# Reshaping a nanobody against tRNA 2-thiouridine synthesizing protein A

The target, from Amorphus: MLSTRDEDDKMSAGSPNGEETHLDLKGLKCPMPVLRLAKAIRSADEGARFRVEATDPMAKLDVAHFCNTKGHRLLESAEGEDGVLSFLVEAGGPTAEATD

The starting nanobody: QVQLVESGGGSVQAGGSLRLSCAASGNIFYDGAVGWFRQAPGKEREGVAALFAEIGIAYYADSVKGRFTVSLDNAKNTVYLQMNSLKPEDTALYYCAAWLDYDYATYLDFGPEAYWGQGTQVTVSA

Predicted structure:
């Protein structure tokens, strides 16, 4: 039976480590950066973190709107000197959909 | 084969409103993109509005922002374009387009693989 695994719920909960999925979306025009982020989140567990890089200026507004509307957390948002936007997004899962 | 049918066009005085409809022959709007484009005689086709239902974001051309609203009725498999505060320069043949593959589309160009309707004429008198 089992080799059942006995981790995951203790997985690095509270660890500030780099368990981030990196999405290099530089060069893509809206709406593609958010569409690719949404696809990645759909197949991930709640709490999964995504580091997103994009160059289309609209991504700043689109990523923020997407997270707010679909219940994900936008933990970081920055713009580098070369115009590269960077976001850190944490998947909220079905029960974390935005509430009042 | 996807079929798109636009309706709701017509003539209206400047400042008036029209609502365009685009009915699809299948449930193609859930996972796809839908948009409205227009072409005036002698001009290039231009994007007007697009809705990407999966991410809940609509995009608008600057010339119509604040005046036009795109929306979707999933139960009727129909997308709408509400056009308010119409101006003579909004006169054009309006097309609905749908696209099921987002790999490189933008709201201004769905590419050659999009499905297009036949168009509905909108004429705005001064």

The site combines target helices (Met32, Val34, Leu35, Ala38, Arg42, Met58, Asp62, His65, Phe66, Thr69, Lys70) with loops (Lys29, Cys30, Pro31, Asp56). Every structure and outcome here is computed, not measured.

Each mutant is built on and compared with the best design so far, called the template. All changes are to the nanobody, mostly in its binding loops, CDR1 to CDR3, and numbering is sequential along each chain.

## Mutant 1

What happens with lysine in place of Trp99, glutamate in place of Asp103, valine in place of Ala105 and arginine in place of Tyr107, all in CDR3? The starting design has no reliable pose, so the original contacts are unknown.

The mutant scores above the start and becomes the template. Arg107 forms a salt bridge with target Asp56 and lies against Met58, while Val105 grazes target Met32. Lys99 and Glu103 make no lasting contact. The charge pair plausibly helps, though no change is tested alone.

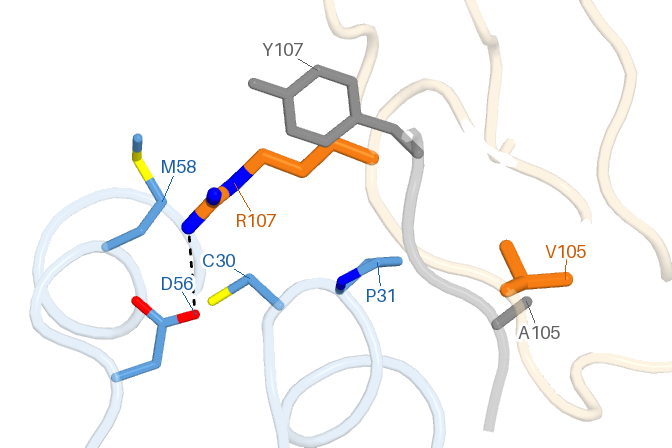
Arg107 and Val105 near target Pro31, Asp56 and Met58, with old side chains gray, new ones orange and target residues blue. Each close-up shows one of several predicted models, with close polar atoms joined by dashes; the text counts only contacts that most of the models share.

## Mutant 2

In CDR2, Glu54 forms a salt bridge with target Arg42. How does aspartate in place of Glu54 compare?

It scores below the template, with no dependable pose. Aspartate keeps the charge but is one carbon shorter, so it may struggle to reach the arginine.

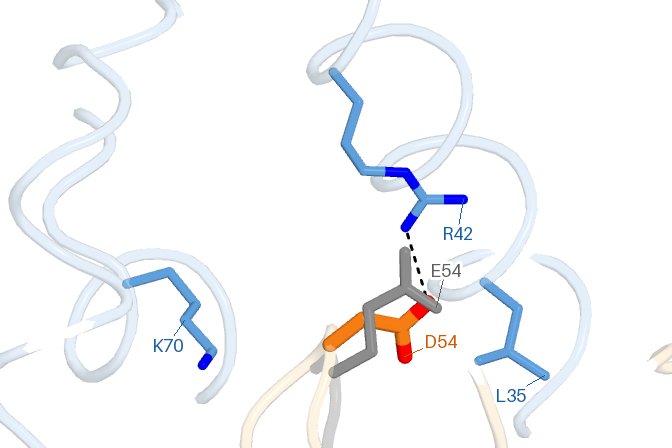
Aspartate at 54 with target Leu35, Arg42 and Lys70.

## Mutant 3

Tyr30 brushes target Lys70, Tyr59 rests on target Pro31 and hydrogen-bonds to Asp62, Tyr102 meets target Leu35, and Arg107 pairs with target Asp56. What about aspartate in place of Tyr30, leucine in place of Tyr59, isoleucine in place of Tyr102 and lysine in place of Arg107?

The calculation disfavors the combination and leaves its placement uncertain. Leucine cannot supply Tyr59's hydrogen bond, one of several possible costs.

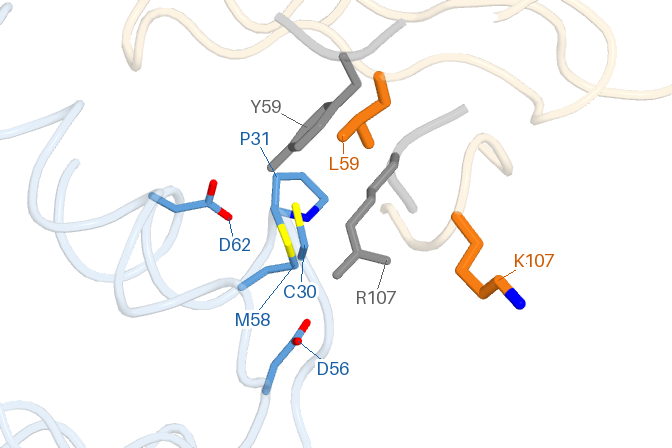
Leu59 and Lys107 with target Pro31, Asp56, Met58 and Asp62.

## Mutant 4

Ile55 nestles against target Val34, Leu35 and Phe66. How does leucine in place of Ile55 fare alongside arginine in place of Tyr59, histidine in place of Tyr102 and lysine in place of Arg107, whose partners include target Asp62, Leu35 and Asp56, respectively?

This mutant scores far below the template and has no clear pose. Four contacts are altered together, and the polar replacements at 59 and 102 may suit their hydrophobic neighbors poorly.

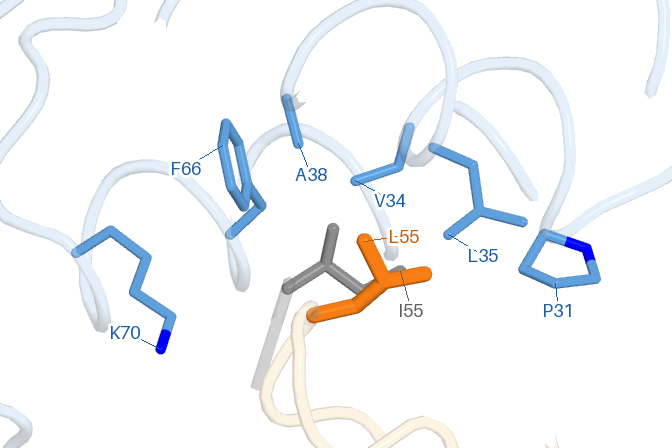
Leu55 with target Val34, Leu35 and Phe66.

## Mutant 5

What follows from leucine in place of Phe29, glutamate in place of Tyr30, threonine in place of the nanobody's Val34 and aspartate in place of Glu113? Only Tyr30 reaches the target, lightly, at Lys70.

The result falls below the template. None of the new residues holds a contact, and nanobody Ile57 shifts from target Val34 toward His65. Despite its opposite charge, Glu30 does not pair with the lysine.

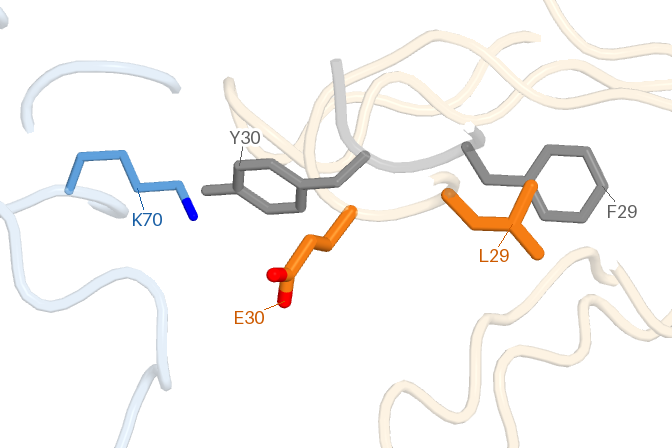
Glu30 and Leu29 with target Lys70.

## Mutant 6

In CDR2, Phe52 covers target Pro31 and Leu35, Ile55 meets target Val34, Leu35 and Phe66, and Ile57 touches target Val34 and Asp62. What comes of proline in place of Phe52, tyrosine in place of Ile55 and leucine in place of Ile57?

The calculation strongly disfavors them, and no trustworthy pose emerges. Proline may distort the loop, and tyrosine may be too bulky for this hydrophobic patch.

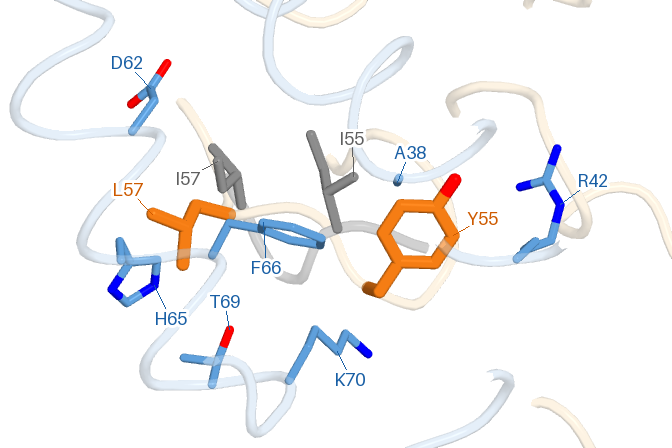
Tyr55 and Leu57, laid onto the template's pose, with target Asp62, His65 and Phe66.

## Mutant 7

The backbones of Ala53 and Gly56 hydrogen-bond to target Lys70 and His65, respectively; Tyr102 meets target Leu35, and Val105 skims target Met32. What if arginine stands in place of each of Ala53, Gly56 and Val105, with histidine in place of Tyr102?

The mutant scores far below the template, its pose unresolved. Arginines could crowd CDR2's close backbone approach and repel target Lys70.

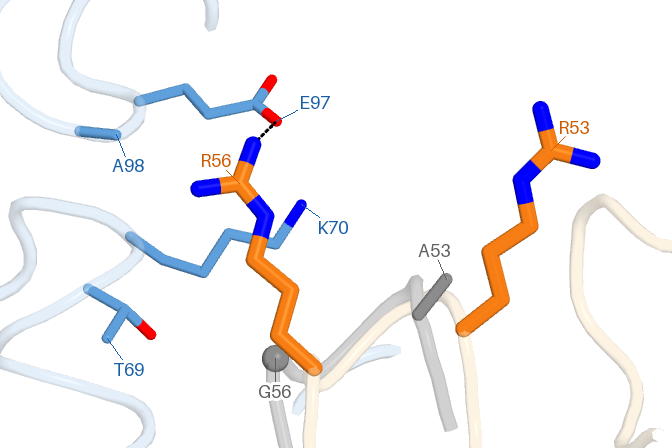
Arg53 and Arg56 with target Thr69, Lys70 and Glu97.

## Mutant 8

Tyr104, in CDR3, has no lasting contact with the target. What does glycine in place of Tyr104 do?

The calculation favors it, making this the new template. Gly104 makes no steady contact either, so the contacts offer no explanation; glycine may let the loop bend more comfortably.

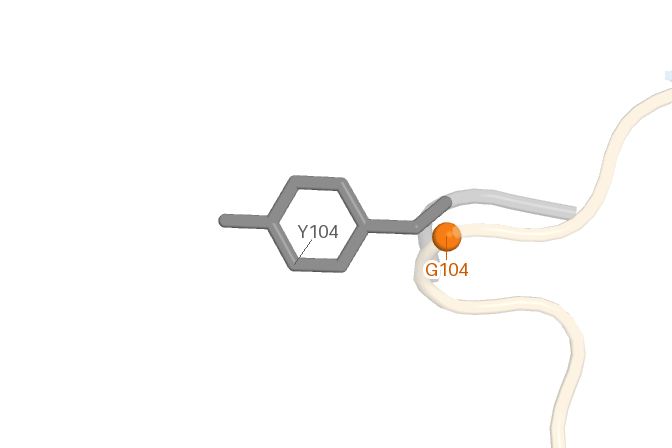
Glycine at 104, with no target residue close enough to draw.

## Mutant 9

What about threonine in place of the nanobody's Val34, glycine in place of Pro112 and valine in place of Ala114? None of the three originals steadily touches the target.

This mutant scores above the template and replaces it. The new residues also stay off the target, but Tyr59 gains contact with target Met58, suggesting an indirect adjustment. Thr34 also appears in the disfavored mutant 5, so its own effect is unclear.

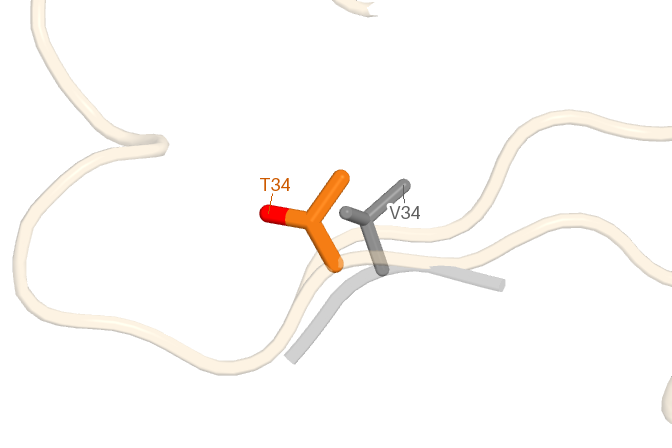
Threonine at 34, with no target residue in drawing range.

## Mutant 10

Gly56 bonds through its backbone to target His65. Tyr59 lies against target Cys30, Pro31, Met58 and Asp62, while Arg107 engages target Cys30, Asp56 and Met58. How do phenylalanine in place of Gly56, tryptophan in place of Tyr59 and alanine in place of Arg107 fare?

They score far below the template, without a reliable pose. Alanine cannot form the salt bridge, and either larger ring could crowd the interface.

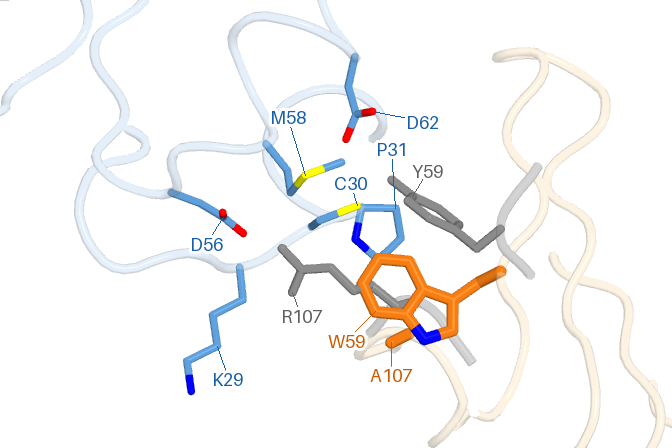
Trp59 and Ala107 with target Cys30, Pro31, Asp56 and Asp62.

## Mutant 11

Tyr30 makes only glancing contact with target Lys70. What does aspartate in place of Tyr30 do alone?

The calculation disfavors it. Asp30 holds no contact, and Tyr59 loses touch with target Cys30. As with glutamate earlier, no salt bridge forms; tyrosine's reach may matter more than charge.

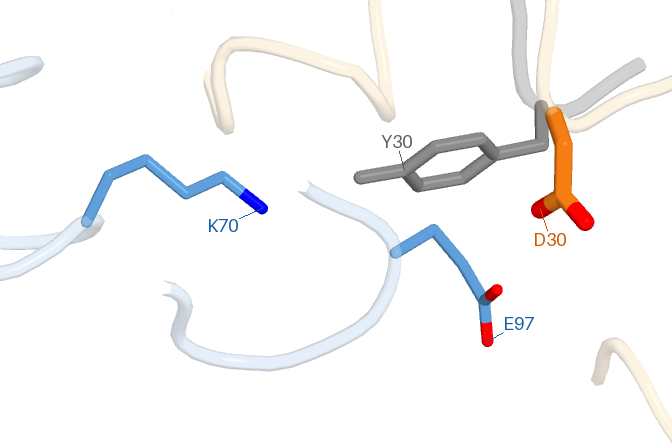
Aspartate at 30 with target Lys70 and Glu97.

## Mutant 12

Tyr102 rests on target Leu35, and Val105 brushes target Pro31 and Met32. What about phenylalanine in place of Tyr102 and threonine in place of Val105?

The pair scores far below the template. Yet Phe102 keeps Leu35 and adds Met32, Thr105 keeps the same light contacts, and Glu54 gains a backbone hydrogen bond to target Lys70. These contacts do not explain the drop, though a hydroxyl at 105 may be unwelcome beside nonpolar residues.

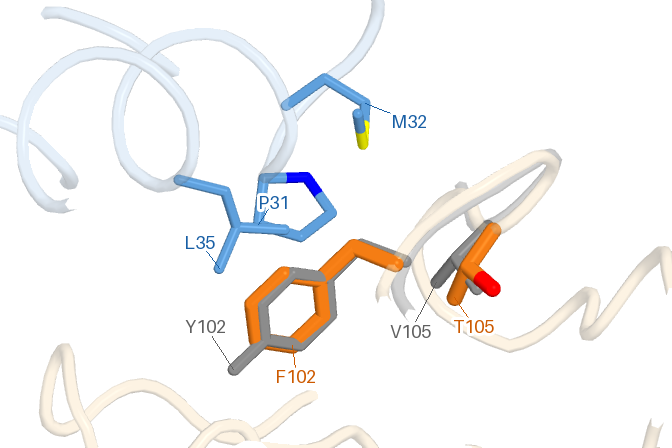
Phe102 and Thr105 with target Pro31, Met32 and Leu35.

## Mutant 13

Tyr30 and Ala53 adjoin target Lys70, and Tyr59 spans target Cys30, Pro31, Met58 and Asp62. What results from alanine in place of Tyr30, threonine in place of Ala53 and arginine in place of Tyr59?

The calculation strongly disfavors this mutant and cannot place it with certainty. Arginine could in principle pair with Asp62, but may not replace the ring's packing.

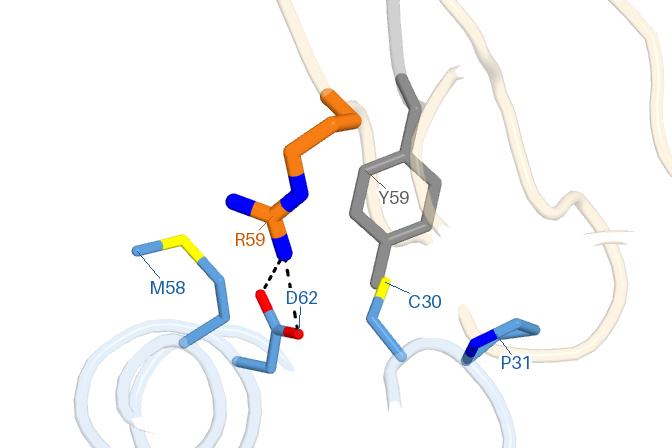
Arginine at 59 with target Cys30, Pro31, Met58 and Asp62.

## Mutant 14

Neither Asp101 nor Phe110, both in CDR3, holds a target contact. How do asparagine in place of Asp101 and leucine in place of Phe110 compare?

The mutant scores above the template and takes over that role. Neither new residue engages the target, but Val105 now sits firmly on target Pro31, while Tyr59 and Thr106 release target Met58 and Lys29, respectively. The loop may be settling differently.

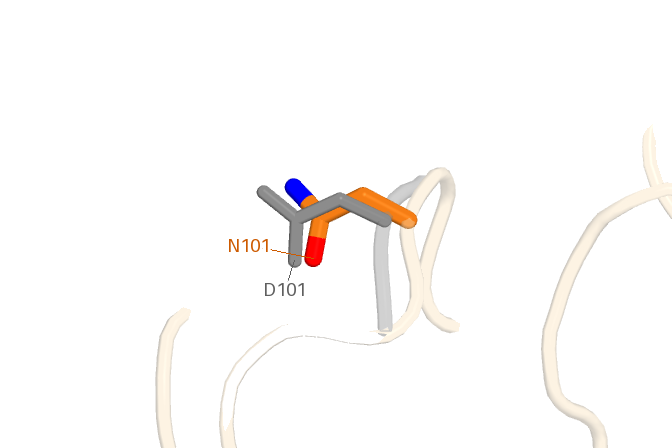
Asparagine at 101, with no target residue near enough to show.

## Mutant 15

Val105 sits on target Pro31, Arg107 engages target Cys30, Asp56 and Met58, and Leu110 has no steady partner. What if the starting residues return, with alanine in place of Val105, tyrosine in place of Arg107 and phenylalanine in place of Leu110?

This scores far below the template. Ala105 only grazes Pro31. Tyr107 lies against Cys30 and Met58 and hydrogen-bonds to Asp56, but the salt bridge and the backbone bond to Cys30 disappear. Those losses probably outweigh new contacts from Tyr102 to target Met32 and Thr106 to target Lys29.

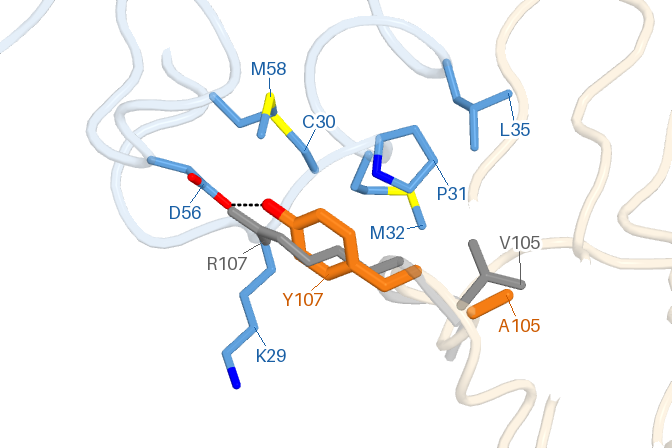
Tyr107 and Ala105 with target Cys30, Pro31, Asp56 and Met58.

## Mutant 16

Ala53, Glu54, Tyr59 and Tyr102 have partners that include target Lys70, Arg42, Asp62 and Leu35, respectively. What about leucine in place of Ala53, asparagine in place of Glu54, lysine in place of Tyr59 and phenylalanine in place of Tyr102?

The calculation strongly disfavors the set, and the pose is uncertain. Losing the charge at 54 and the ring at 59 could both contribute.

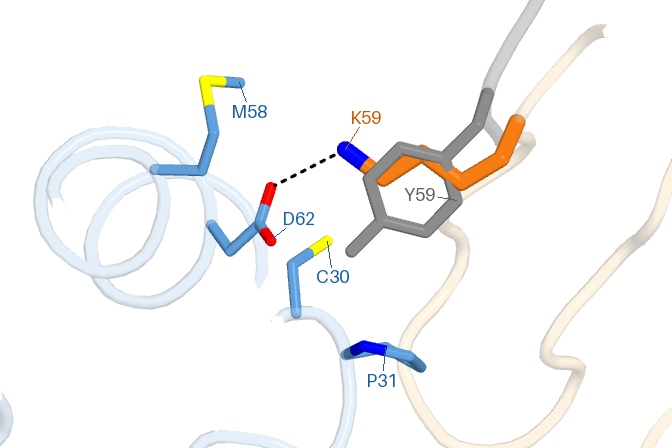
Lysine at 59 with target Cys30, Pro31, Met58 and Asp62.

## What does this target want from a binder?

The best design is mutant 14, which also carries the changes from mutants 1, 8 and 9. It scores far above the start and has a confidently predicted interface.

Its sequence: QVQLVESGGGSVQAGGSLRLSCAASGNIFYDGATGWFRQAPGKEREGVAALFAEIGIAYYADSVKGRFTVSLDNAKNTVYLQMNSLKPEDTALYYCAAKLNYEGVTRLDLGGEVYWGQGTQVTVSA

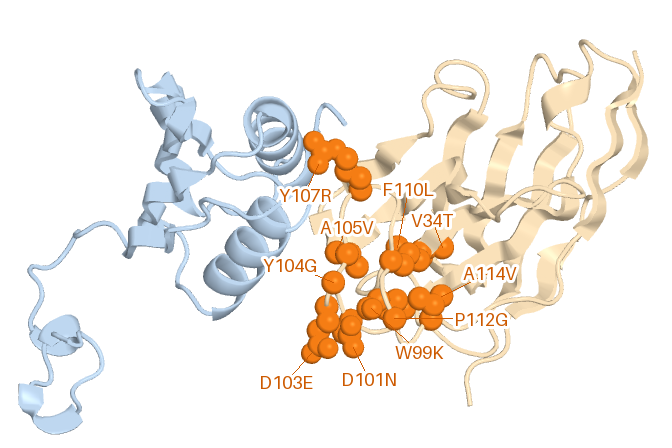
The final complex, with the target pale blue, the binder pale orange and side chains that differ from the start as orange spheres.

The predictions favor two salt bridges made by long side chains: Glu54 to target Arg42, and Arg107 to target Asp56. They also favor hydrophobic packing, with Ile55 and Ile57 around target Val34, Phe52 and Val105 on target Pro31, and Tyr102 on target Leu35. Tyr59 offers both a ring for Pro31 and a hydrogen bond to target Asp62, while Tyr30 hydrogen-bonds to target Lys70. Small residues at 53 and 56 appear to suit backbone bonds to target Lys70 and His65.

The calculations argue against shortening Glu54 or placing an acid at 30. They also disfavor replacing Tyr59, Tyr102 or Arg107 and enlarging 53 or 56, though that evidence comes from combined changes. Once the pose is established, the predicted gains come from residues without steady target contact, mostly in CDR3.